Q: What are we starting from, and how does it sit?

A: A nanobody that the model cannot place reliably on its target, a bacterial DUF2999 family protein. Structures and effects on binding here are presumably reasonable predictions, not measurements. Numbering is sequential along each chain, not an antibody scheme.

Target: MQDVGQMLKDMNLDVTKIQEIAAAAQGNPFAALSKMQELGISMETLQKLMGAVMANPQAFLDMATQAGVPSETLDSVKDQLKRFT

Starting nanobody: QVQLVESGGGLVQAGGSLRLSCAASGITFSDALMGWYRQAPGKERELVAGINSDDERTYYADSVKGRFTISRDNAKNTVYLQMNSLKPEDTAVYYCAAIVFSESNGFYWGQGTQVTVSS

Q: Is binding predicted to improve with the nanobody changes T58S in CDR2 and F101L in CDR3?

A: No, it worsens. Threonine loses a methyl and phenylalanine its ring, but neither design docks convincingly, so contacts cannot say why.

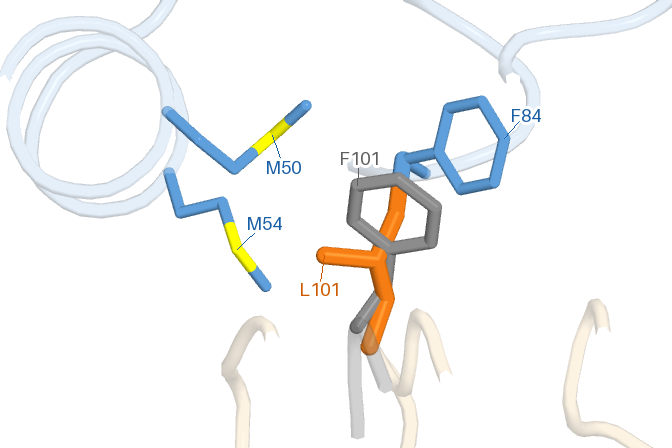
F101L near target Met50, Met54 and Phe84, with the old side chain gray, the new one orange and target residues blue. Here and below, any dashes link polar atoms that lie close in one sampled model; the discussion ignores those that don't recur across predictions.

Q: Is the S102I mutant, in CDR3, the better binder?

A: No, predicted comparable. Trading a small polar side chain for a greasy one leaves the placement uncertain.

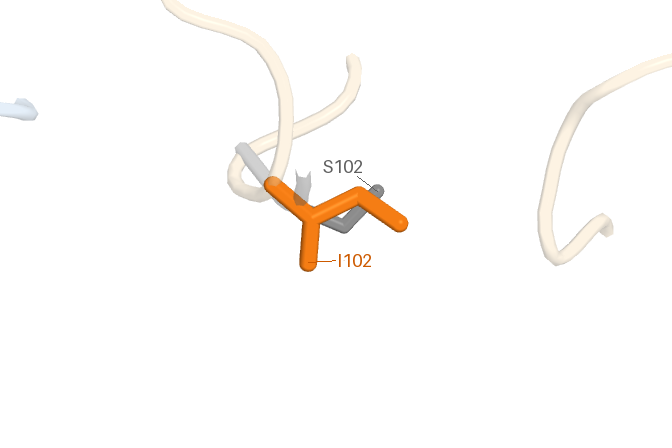
S102I, with the old binder overlaid on the new pose and no target residue close enough to draw.

Q: Would G50Q with S53G, both in CDR2, improve our hit?

A: No, a predicted setback. One position gains a side chain and the other loses one, with no dependable pose to interpret.

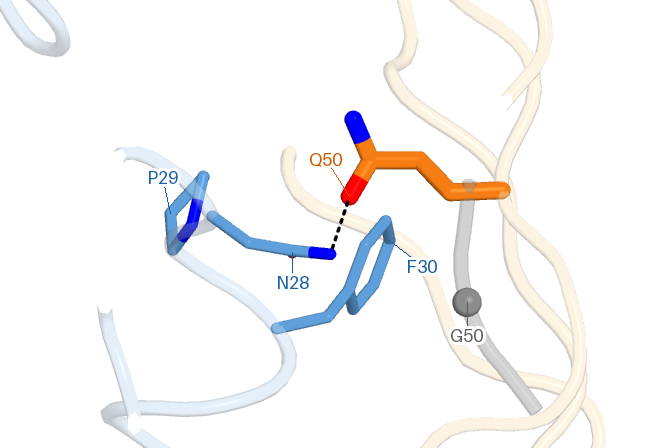
G50Q near target Asn28, Pro29 and Phe30.

Q: Does the model expect better binding with G50Q, F101W and S102T?

A: No, worse. All three add bulk, and docking stays unresolved. Both mutants containing G50Q fall behind, though neither isolates it.

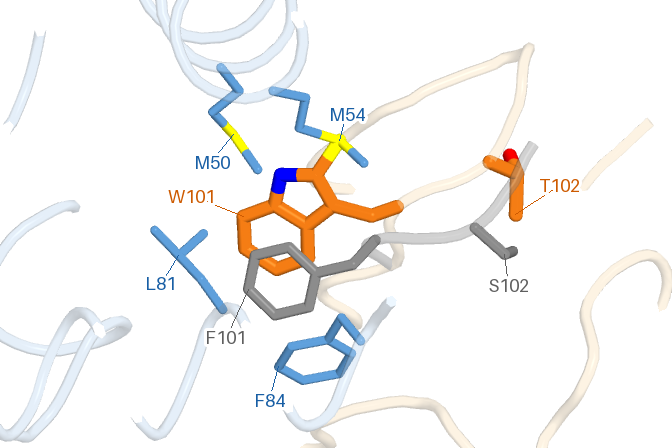
F101W and S102T near target Met50, Met54, Leu81 and Phe84, with the old binder overlaid on the new pose.

Q: Is the mutant with Y59P in CDR2 and F101L the better binder?

A: No, predicted worse. Two aromatic rings go, and proline may strain the backbone, but the pose is too uncertain to assign blame.

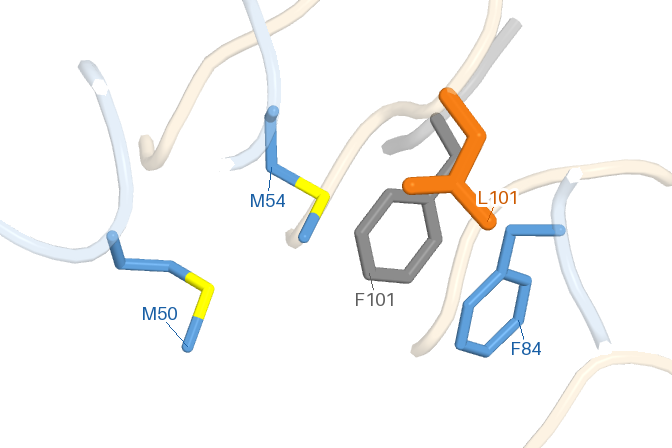
F101L near target Met50, Met54 and Phe84.

Q: Would F101Y improve our hit?

A: Yes, a predicted improvement, and the new running best. The nanobody now settles, with Tyr101 against target Met54 and Phe84. An aromatic ring suits those hydrophobic partners, though the contacts leave the added hydroxyl's benefit unexplained.

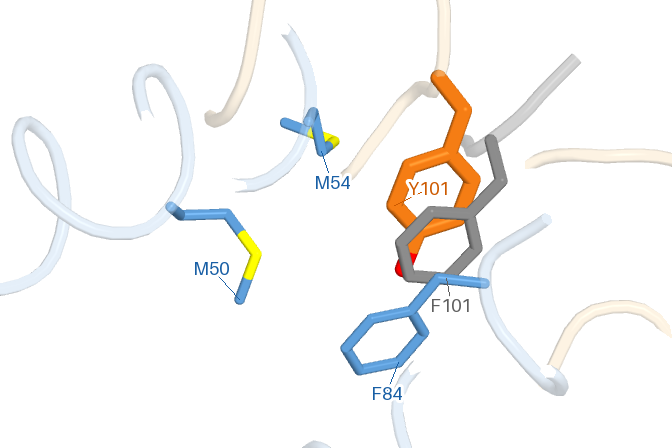
F101Y near target Met50, Met54 and Phe84.

Q: Is binding expected to improve with V100I and F107G in CDR3?

A: No, it worsens, and the pose becomes unreliable. Val100 only grazes target Met54, whereas Phe107 rests on target Leu33 and Gln47, so losing that ring is the likelier cause.

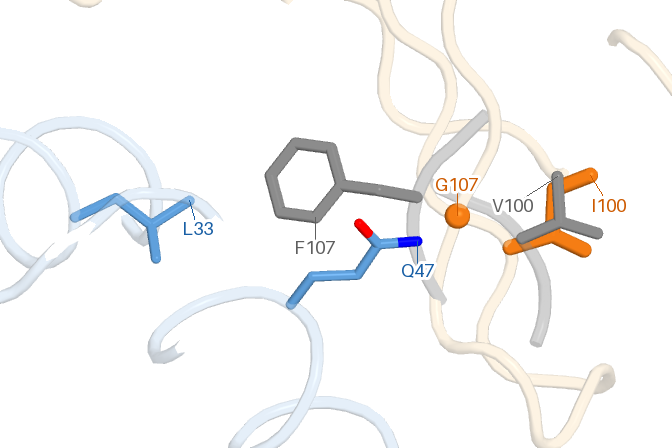
F107G and V100I near target Leu33 and Gln47.

Q: Is the mutant with R57N in CDR2 plus I99L and E103N in CDR3 the better binder?

A: Yes, predicted better, so all three join the running best. Arg57 hydrogen-bonds to the target's Gln26 backbone but lies near its like-charged Arg83. Neutral Asn57 plausibly relieves that repulsion, and bonds to target Asn28 and Gln80. Residue 99 moves from target Phe30 to Met50 and Met54, while residue 103, previously free, brushes target Gly51, Met54 and Ala55. The credit cannot be divided.

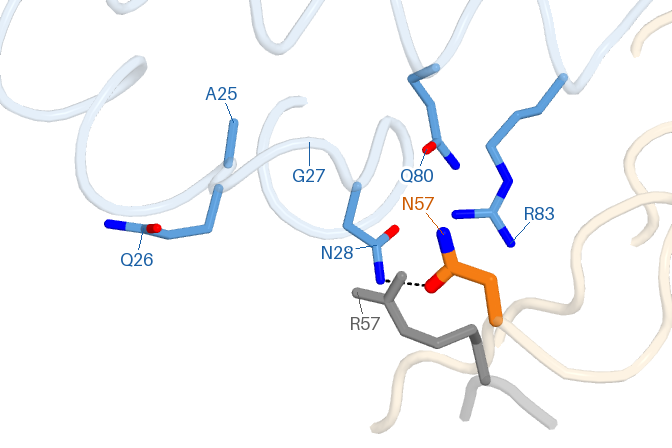
R57N near target Gln26, Asn28, Gln80 and Arg83.

Q: Would V100K improve our hit?

A: No, the model calls it a lateral move, and Val100 stays. Either side chain merely skims target Met54, which may be why a charge is tolerated. Gains and losses elsewhere seem to cancel.

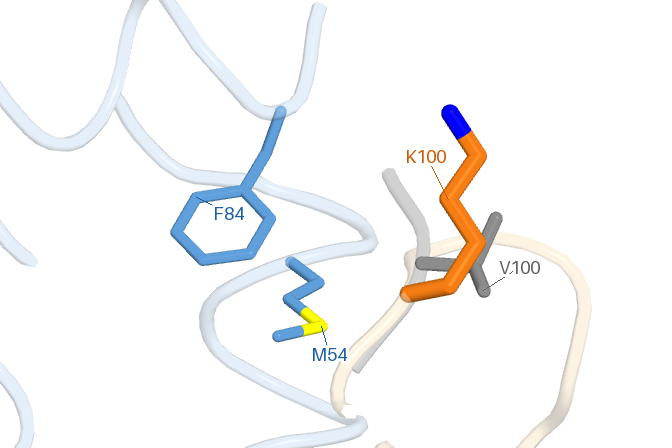
V100K near target Met54 and Phe84.

Q: Is binding predicted to improve with S104H in CDR3?

A: No, it worsens. Serine lightly touches target Gly51 and Ala55, while histidine finds no lasting partner. Nanobody Ser102 also loses its backbone hydrogen bond to target Met54, suggesting the bulkier residue shifts the loop.

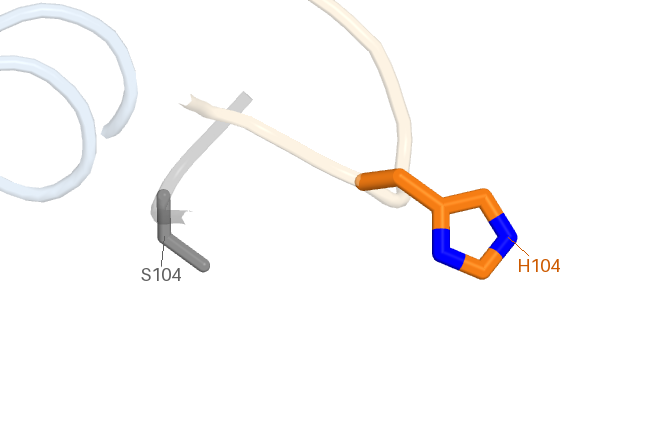
S104H, with the old binder overlaid on the new pose and no target residue close enough to draw.

Q: Is the mutant with S104N and F107Y the better binder?

A: No, predicted far worse, with no trustworthy placement. Phe107 nestles among target Leu33, Met43, Gln47 and Met50, a largely greasy site where a hydroxyl may be unwelcome. Enlarging Ser104 could also contribute.

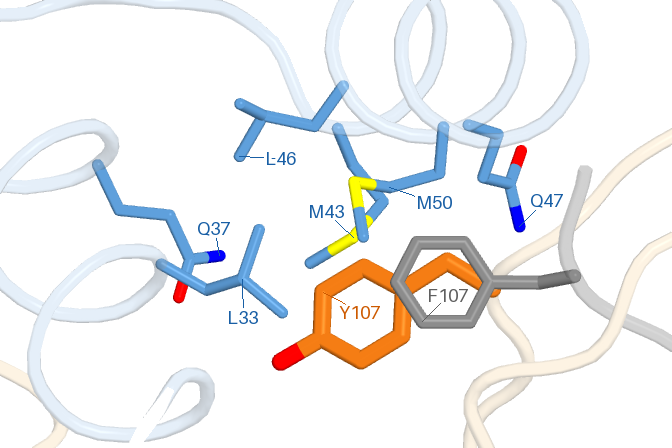
F107Y near target Leu33, Met43, Gln47 and Met50.

Q: Would Y101L with N103Y improve our hit?

A: No, a large predicted setback, and docking turns uncertain. Tyr101 lies against target Pro57, Phe84 and Thr85, a surface leucine may cover poorly. A ring at 103 might also crowd the target helix that asparagine just brushes.

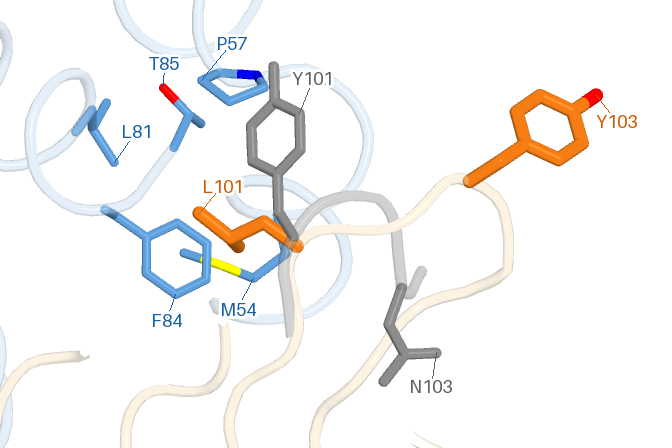
Y101L and N103Y, overlaid on the earlier pose, near target Met54, Pro57, Phe84 and Thr85.

Q: Is binding expected to improve with Y101W, S102T and N105Y in CDR3?

A: No, it worsens. Trp101 keeps target Phe84 and Thr85 and trades Pro57 for Met54, while Tyr105 reaches target Met54 and Ala55. But backbone hydrogen bonds vanish, from residue 102 to target Met54 and from 105 to target Gln47. The extra bulk may not repay those losses.

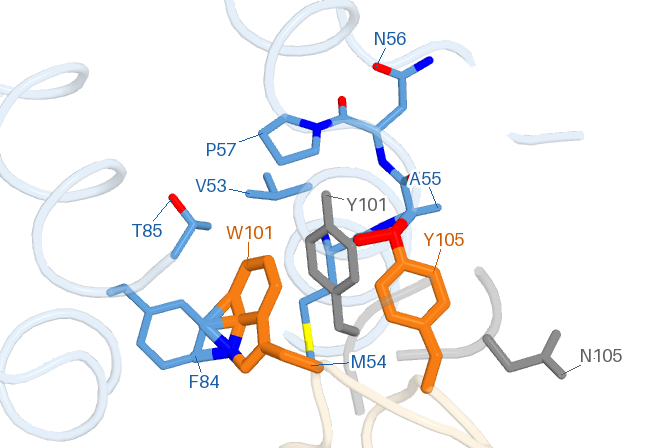
Y101W and N105Y near target Met54, Ala55, Pro57, Phe84 and Thr85.

Q: Is the L33P mutant, in CDR1, the better binder?

A: Yes, predicted better, and it becomes the running best. Leucine contacts target Phe30 and Phe84; proline meets target Pro29 and Phe30. Its compact ring may let neighbors approach, since nanobody Tyr37 reaches Phe30 and CDR2 forms new hydrogen bonds to target Gly27 and Asn28. The gain comes despite nanobody Asp54 losing its salt bridge to target Arg83.

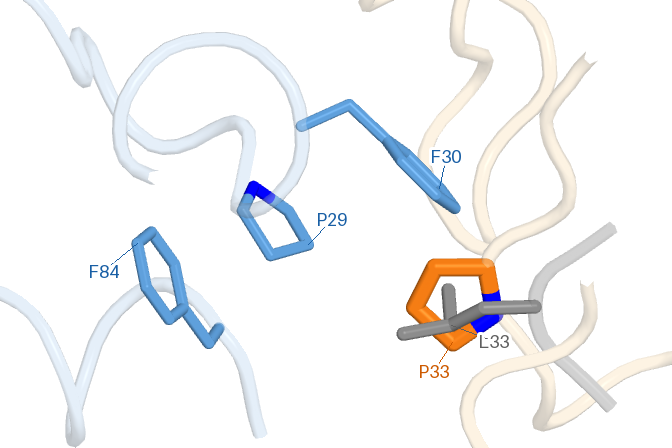
L33P near target Pro29, Phe30 and Phe84.

Q: Would V100K with G106F in CDR3 improve our hit?

A: Yes, a predicted improvement, and both are kept. Gly106 hardly reaches target Gly51 and Met54, while Phe106 fills in against hydrophobic Met50, Met54 and Phe84. Lys100 gives up valine's faint contact. V100K alone made little difference on an earlier design, so the ring probably drives the gain.

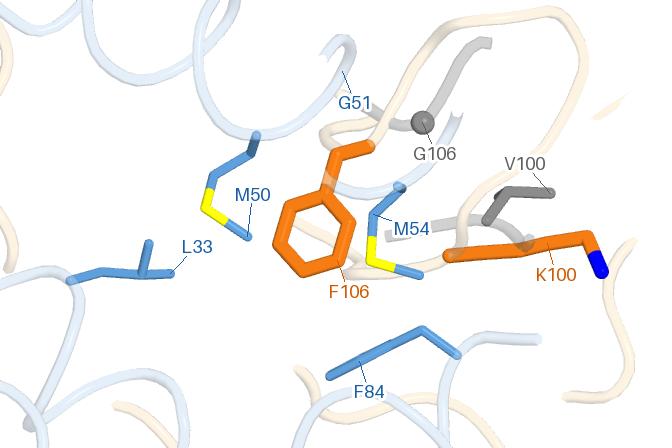
G106F and V100K near target Leu33, Met50, Met54 and Phe84.

Q: Is binding predicted to improve with F29I in CDR1 and D54Y in CDR2?

A: No, it stays about the same, so neither is kept. Nanobody residue 29 has no consistent contact either way. Asp54, by now paired with target Arg83 again, gives way to a tyrosine that leans on and hydrogen-bonds to that arginine, apparently an even trade.

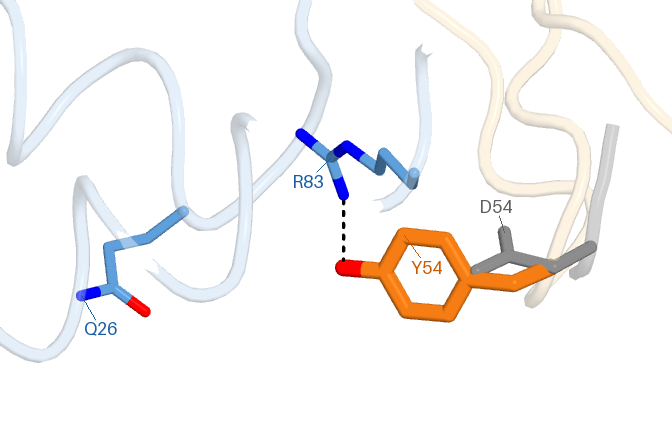
D54Y near target Gln26 and Arg83.

Q: Is the mutant with N52Q and S53A in CDR2 plus F107M the better binder?

A: No, predicted far worse. Asn52 and Ser53 both hydrogen-bond to target Arg83. Their replacements do not, although Gln52 keeps the bond to the target's Gly27 backbone. Met107 makes only glancing contacts where phenylalanine sits snugly against target Leu33, Leu46, Gln47 and Met50.

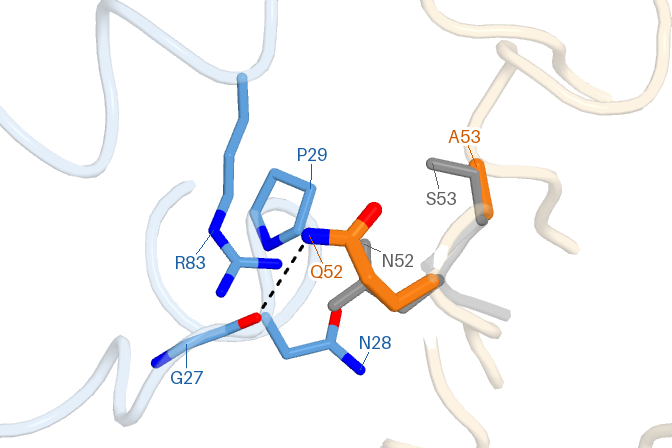
N52Q and S53A near target Gly27, Asn28, Pro29 and Arg83.

Q: Would N52Q, S53A and N105K improve our hit?

A: No, a predicted setback. Gln52 bonds to target Arg83 but loses Gly27, and Ala53 lacks the hydroxyl for its own bond. Residue 105 stays clear of the target either way, which points to the CDR2 pair. The milder drop with Phe107 intact suggests that F107M hurt the previous mutant.

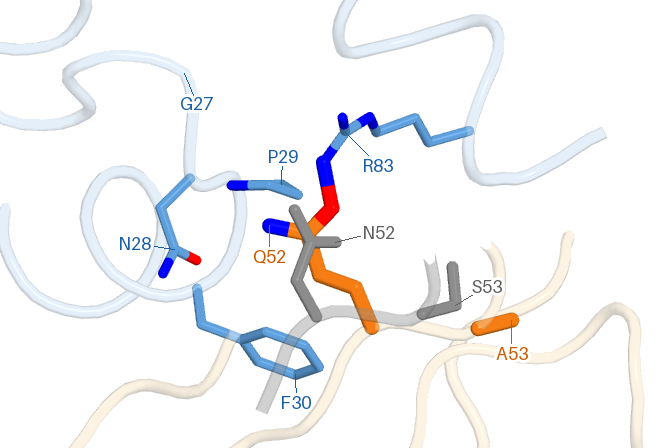
N52Q and S53A near target Gly27, Pro29, Phe30 and Arg83.

Q: Which design is best overall?

A: The one carrying L33P, R57N, I99L, V100K, F101Y, E103N and G106F. It is predicted to bind far better than the start, with moderate confidence in its interface.

Final nanobody: QVQLVESGGGLVQAGGSLRLSCAASGITFSDAPMGWYRQAPGKERELVAGINSDDENTYYADSVKGRFTISRDNAKNTVYLQMNSLKPEDTAVYYCAALKYSNSNFFYWGQGTQVTVSS

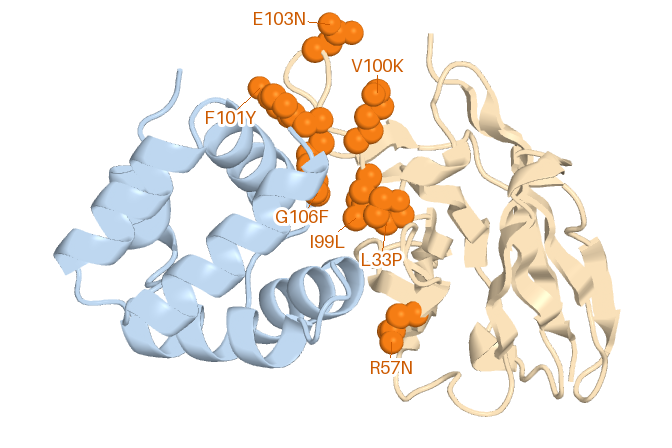
The final complex, with the target pale blue, the binder pale orange and side chains that differ from the start as orange spheres.

Q: What does this target want from a binder?

A: The predictions favor hydrophobic cover for its helices. On the nanobody, that means Phe107 against target Leu33, Leu46, Gln47 and Met50, Phe106 against target Met50, Met54 and Phe84, and Tyr101 beside target Met54 and Ala55. Compact Pro33 and aliphatic Leu99 cover target Pro29 and Phe30, while framework Tyr37 and Trp109 reach target Met43.

Around that core they favor short polar side chains in CDR2: Asn52, Ser53 and Asp54 facing target Arg83, with tyrosine apparently tolerated at 54, and Asn57 facing target Asn28. Nanobody position 100 accepts valine or lysine.

They argue against enlarging Ser104 and, less firmly because those changes came in groups, against replacing Phe107, putting leucine or tryptophan at 101, disturbing Asn52 and Ser53, or leaving a positive charge near target Arg83.